Engineer: The target is a DUF968 domain-containing protein: MKAKAVSKHMQRVAALPCCLCGAMPVELHHIREGQGASQRAGDMLVIPLCPACHRGPKGVHGDKTMLRIRKASEMDLLNETLTKVFA

The starting binder is a nanobody, numbered sequentially along its chain: QVQLVESGGGLVQAGGSLRLSCAASGRTDDILQMGWFRQAPGKEREFVAAIDLVLDNTYYADSVKGRFTISRDNAKNTVYLQMNSLKPEDTAVYYCAASEEMYTGDFRPSLFDYWGQGTQVTVSS

Where does it sit?

Analyst: The site includes the target's E27 to H30 strand, helical residues such as M10, Q11, H54 and R55, and loop residues such as M1, K2, R32 and R40. All the structures and effects here are computed predictions, untested by experiment.

Engineer: What does D29N do? In CDR1, D29 hydrogen-bonds to target M1 and K2 and rests against M1.

Analyst: Predicted binding is about the same, so the parent sequence, meaning the best so far, stays. Asparagine keeps those contacts, suggesting that they don't need a negative charge.

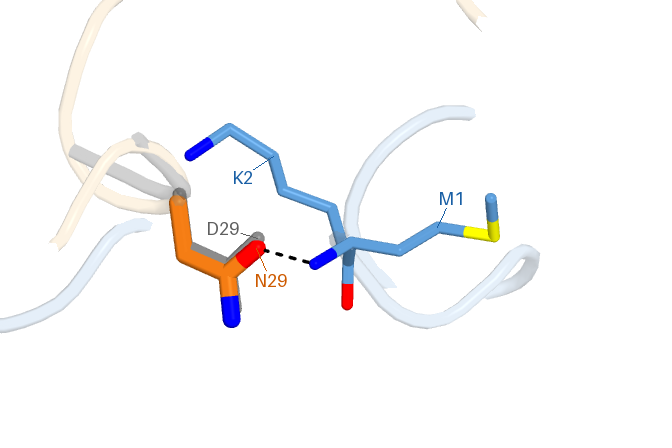
D29N beside target M1 and K2, with the old side chain gray, the new one orange and target residues blue. In every panel, a dashed line is a polar contact in that particular model; the text goes by what most predictions agree on, which may be fewer bonds.

Engineer: And T104M, in CDR3? T104 lies against target P25 and E27, and its backbone hydrogen-bonds to E27.

Analyst: The design ranks lower. Its placement is uncertain, but a long, flexible methionine may fit less well than a side chain that branches near the backbone, as threonine does.

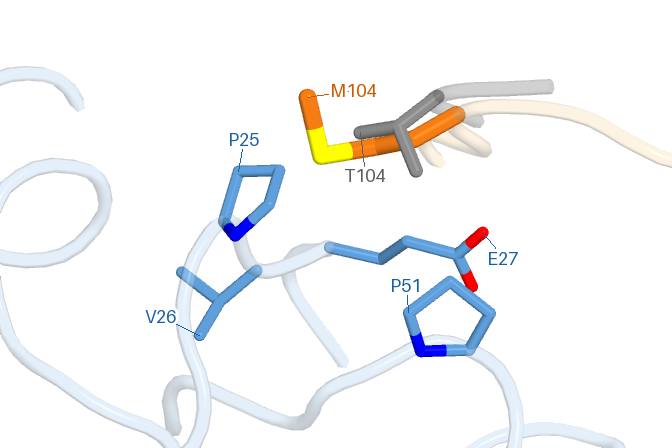
T104M with target P25, V26, E27 and P51.

Engineer: What about L32F/L55F/Y103L? L32 touches target M10, L55 meets target Q11 and A14, and Y103 lies against target E27 and R55.

Analyst: Predicted binding is much weaker, and no reliable pose emerges. The added rings could crowd the target's helix, or the lost ring could leave a gap, but these effects can't be separated.

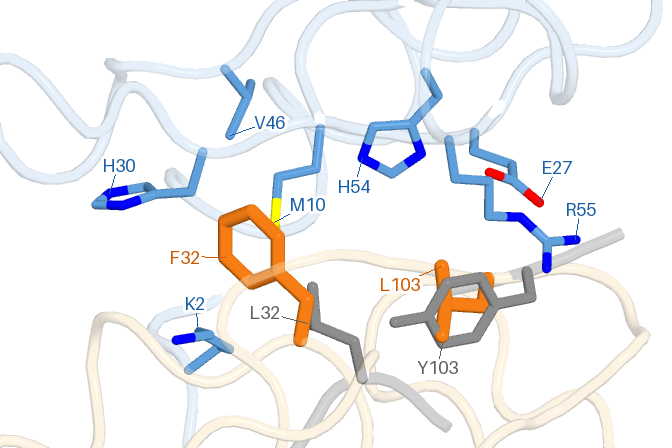
L32F and Y103L among target K2, M10, E27, H30, V46, H54 and R55.

Engineer: How does V54I/L55K/T104Y fare? In CDR2, V54 contacts target M10, Q11 and L28, and L55 covers target Q11 and A14. T104 meets target P25 and E27.

Analyst: It is a large predicted loss, with no dependable structure to inspect. Extra bulk at 54 or 104, or the new charge at 55, could each contribute.

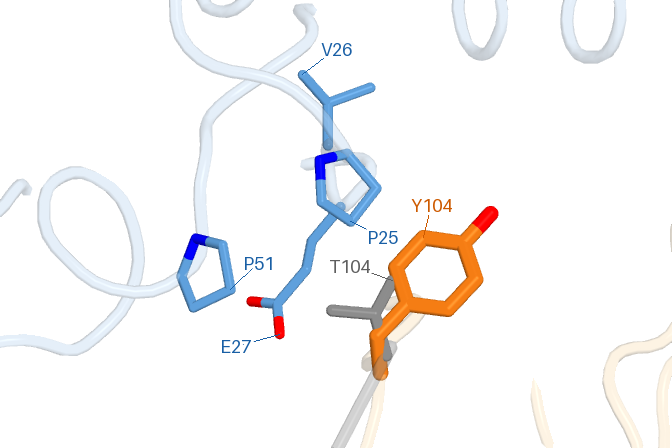
T104Y with target P25, V26, E27 and P51.

Engineer: And M102T/Y103W/L111P, all in CDR3? On the target, M102 touches L28, Y103 touches E27 and R55, and L111 also meets R55.

Analyst: Predicted affinity decreases sharply, and the new contacts are unclear. Threonine shortens a hydrophobic side chain, tryptophan enlarges a ring and proline constrains the backbone, so any of them might disturb the loop.

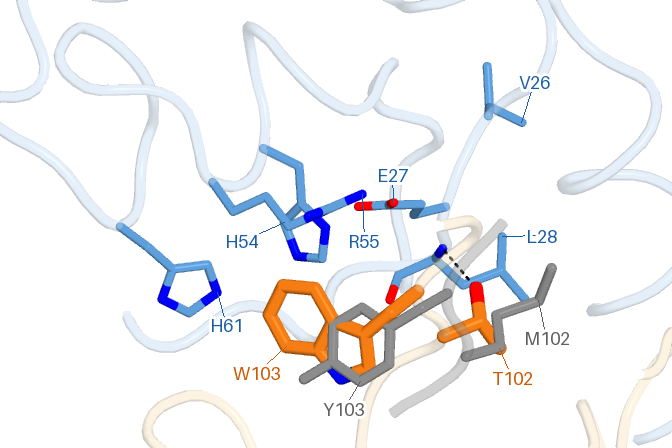
Y103W and M102T near target V26, E27, L28, H54, R55 and H61.

Engineer: Binder E100 forms a salt bridge with target R40. What happens with E100Q?

Analyst: It ranks about level with the parent sequence and isn't kept. The neutral glutamine only grazes target H30 and R40, so the salt bridge seems to contribute little.

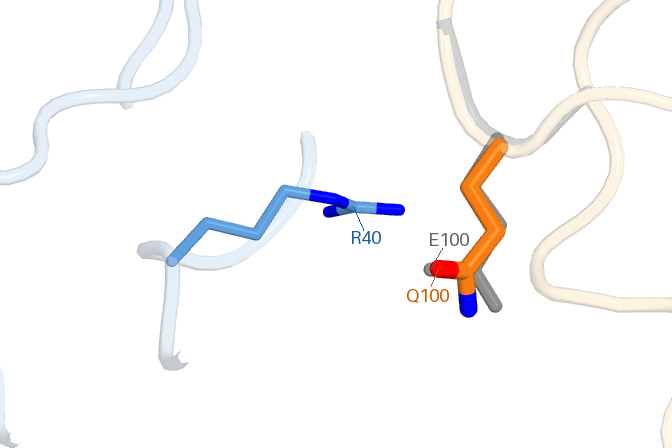
E100Q beside target R40.

Engineer: What about E101L/Y103H/L111T? E101 only brushes target L28, H30, R32, R40 and H54. Y103 leans on target E27 and, like L111, on target R55.

Analyst: That design ranks far lower and can't be placed with confidence. It removes a charge and alters both side chains resting on R55, so the cause remains ambiguous.

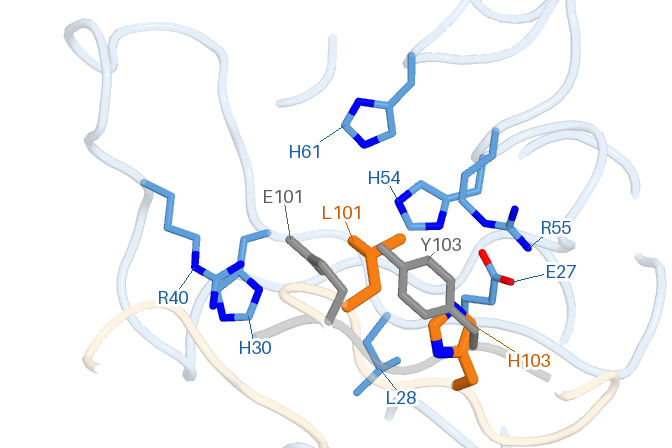
E101L and Y103H among target E27, L28, H30, R40, H54, R55 and H61.

Engineer: And I31V? In CDR1, I31 makes only glancing contact with target K2.

Analyst: Predicted affinity is essentially unchanged, and the parent sequence stays. Valine has no stable target contact, although binder D29 gains a hydrogen bond to K2's backbone. The side chain at 31 looks peripheral.

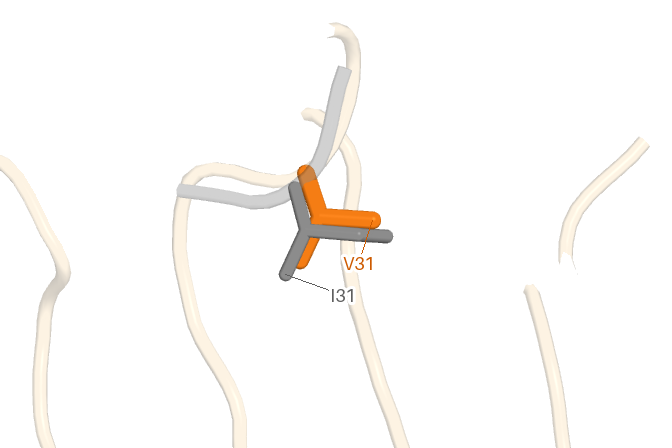
I31V, with no target residue near enough to be drawn.

Engineer: How about D30E/L55V/D106R? D30's backbone hydrogen-bonds to target R40, L55 covers target Q11 and A14, and D106 skims target R55.

Analyst: Predicted binding is weaker, with no trustworthy pose. An arginine near R55 could be repelled, but the other substitutions may matter as much.

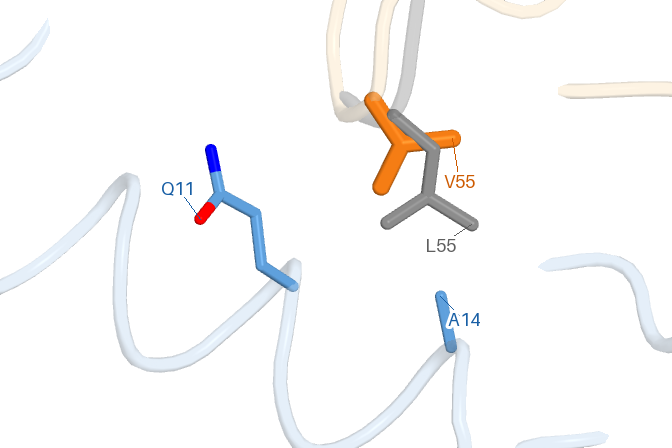
L55V beside target Q11 and A14.

Engineer: What does L55G do alone, at that same contact with target Q11 and A14?

Analyst: It brings a large predicted loss. The resulting geometry is uncertain, but glycine removes the side chain entirely and frees the backbone, which may unsettle CDR2 against the target's helix.

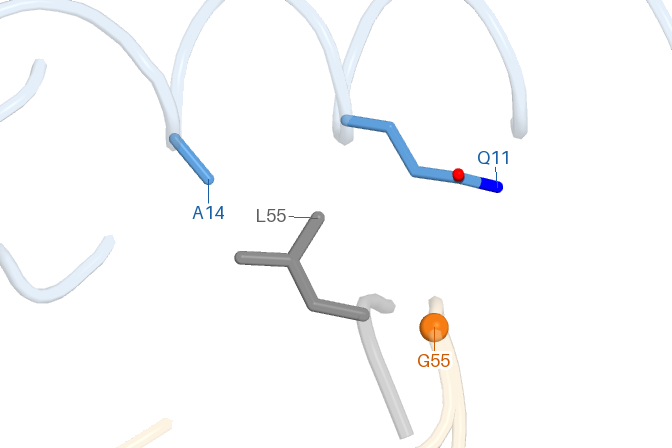
L55G beside target Q11 and A14.

Engineer: And D30S/L55F/T104I? On the target, D30 bonds through its backbone to R40, L55 meets Q11 and A14, and T104 meets P25 and E27.

Analyst: Predicted binding is stronger, and this becomes the parent sequence. S30 only grazes the target, F55 keeps the leucine's contacts, and I104 additionally reaches target V26 and P51. Binder I31 gains a backbone hydrogen bond to target K2, and L32 meets target L28, while D29 loses its bond to target M1 and approaches target D43. Broader packing or a resettled CDR1 could explain the gain, but no single substitution can be credited.

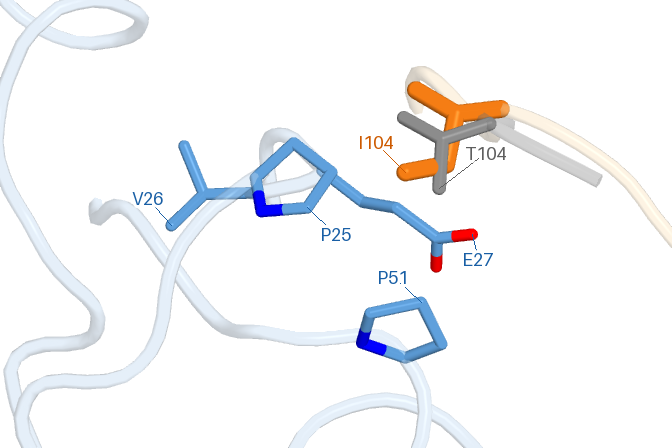
T104I with target P25, V26, E27 and P51.

Engineer: Binder D29 now sits near the like-charged target D43, with its backbone bonded to target K2. What about D29Y?

Analyst: Predicted affinity decreases. Tyrosine keeps the backbone bond and lies against D43 without the charge repulsion, so the contacts don't explain the loss.

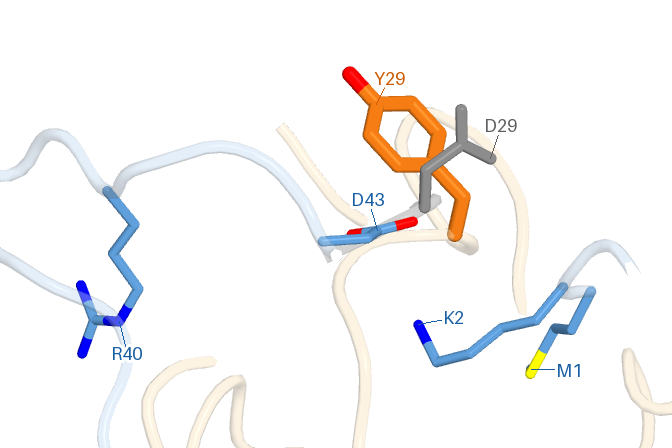
D29Y with target M1, K2, R40 and D43.

Engineer: And E101D? In this parent sequence, E101 lies against target H29, H54 and H61. It hydrogen-bonds to the target's H29, H54 and H30 backbone, and forms a salt bridge with target R32.

Analyst: It is a large predicted gain, and the design becomes the parent sequence. Aspartate keeps those bonds, adds a hydrogen bond to H61 and touches target L28. Elsewhere, binder N77 loses a bond to target M1, and M102 loses contact with target E27. Being one carbon shorter probably seats the carboxylate better among the histidines.

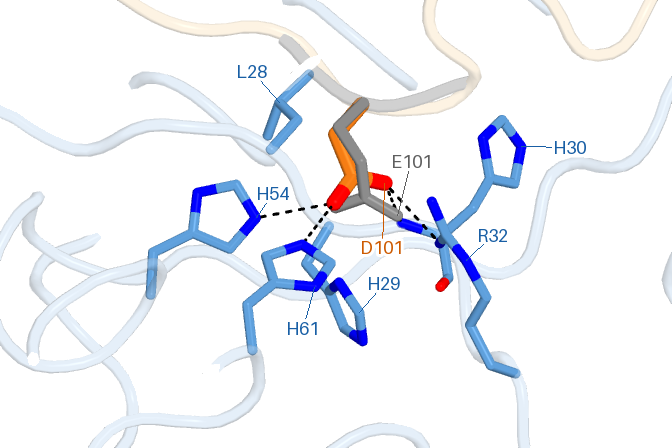
E101D among target L28, H29, H30, R32, H54 and H61.

Engineer: What about the reversal I104T? I104 touches target P25, E27 and P51, with a backbone bond to E27.

Analyst: The ranking hardly moves, so I104 stays. Threonine gives up P25 and P51 but adds a side-chain hydrogen bond to E27. Binder Y103 gains a bond to target H61, and D106 trades its backbone bond to target R55 for packing and a salt bridge. These changes may offset one another, and either branched residue appears to fit.

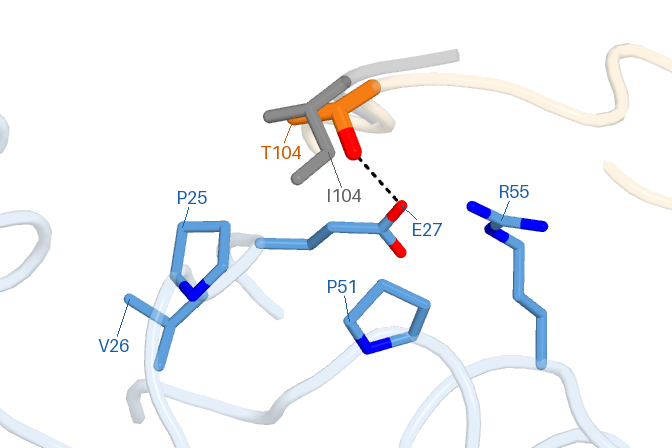
I104T with target P25, V26, E27, P51 and R55.

Engineer: How does V54I/I104K/G105R fare? V54 contacts target M10 and Q11, I104 contacts target P25, E27 and P51, and G105's backbone bonds to target R55.

Analyst: It ranks far lower. I54 touches target K2, S7 and M10 but loses Q11, while binder F55 picks up target M10 and L28. K104 keeps E27 and bonds to target V26's backbone but leaves the prolines. R105 reaches P51 and keeps its backbone bond, yet puts a positive charge beside R55. Repulsion and a shifted CDR2 are both plausible causes.

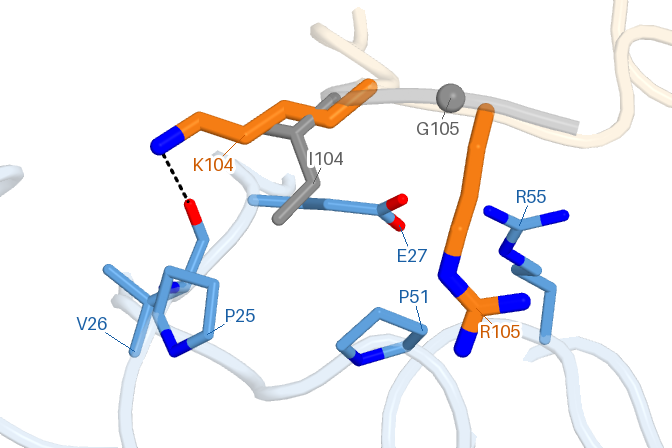
I104K and G105R with target P25, V26, E27, P51 and R55.

Engineer: And Y103R? Y103 now rests against target E27, H54 and R55.

Analyst: Predicted binding is far weaker, and the pose is unresolved. Arginine could in principle pair with E27, but losing the ring and adding a positive charge near R55 probably cost more.

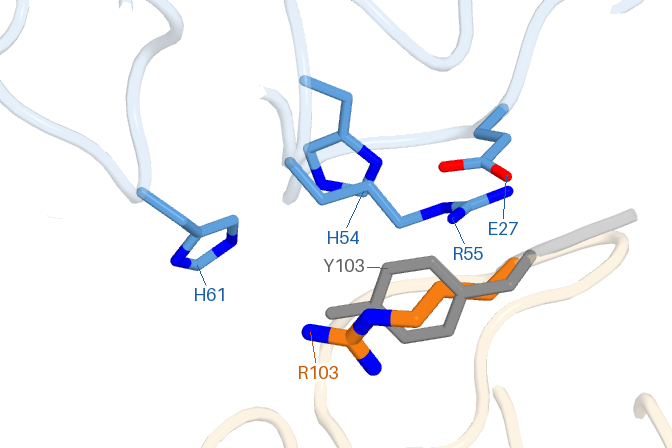
Y103R among target E27, H54, R55 and H61.

Engineer: What does F55N do? F55 covers target Q11 and A14.

Analyst: Predicted affinity holds about steady, and F55 stays. Asparagine scarcely reaches either residue, but binder V54, N77 and M102 regain contacts with target L28, M1 and E27, respectively. A large hydrophobic group seems unnecessary here, which supports backbone flexibility as the trouble with glycine.

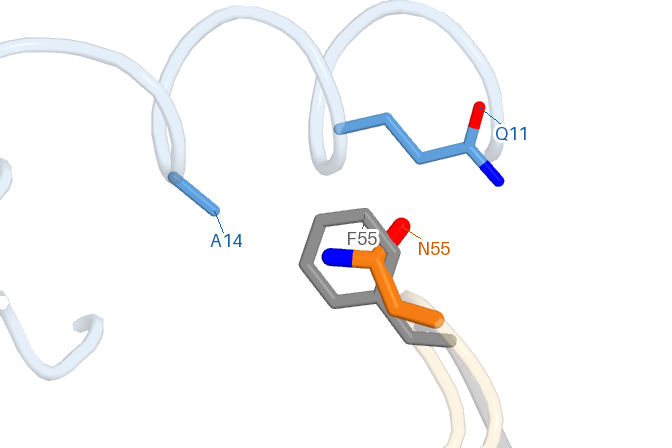
F55N beside target Q11 and A14.

Engineer: Which design is best overall?

Analyst: D30S/L55F/E101D/T104I, which ranks far higher than the start and has a confidently predicted interface: QVQLVESGGGLVQAGGSLRLSCAASGRTDSILQMGWFRQAPGKEREFVAAIDLVFDNTYYADSVKGRFTISRDNAKNTVYLQMNSLKPEDTAVYYCAASEDMYIGDFRPSLFDYWGQGTQVTVSS

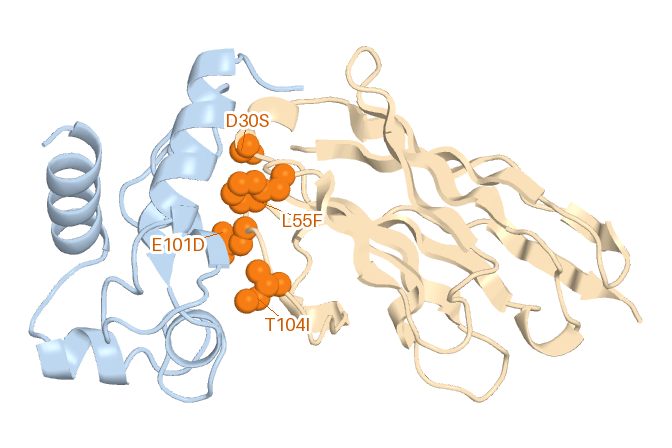
The whole final complex, with the target pale blue, the binder pale orange and side chains that differ from the start as orange spheres.

Engineer: So what does this target want from a binder?

Analyst: Above all, the predictions favor a short acidic side chain at binder 101, where aspartate engages target H29, H54, H61 and R32. Beside it, the backbones of binder 102 and 104 hydrogen-bond to the target's strand at L28 and E27. The predictions also favor tyrosine at 103 and isoleucine or threonine at 104. Hydrophobic L32 and V54 cover target M10, although neither is varied alone. Position 55 accommodates leucine, phenylalanine or asparagine, and the charges at 29 and 100 look dispensable in the starting design.

The substitutions to avoid are tyrosine at 29, glycine at 55, arginine at 103 and methionine at 104. Added positive charge near target R55 also looks unfavorable, though much of that evidence comes from combined substitutions.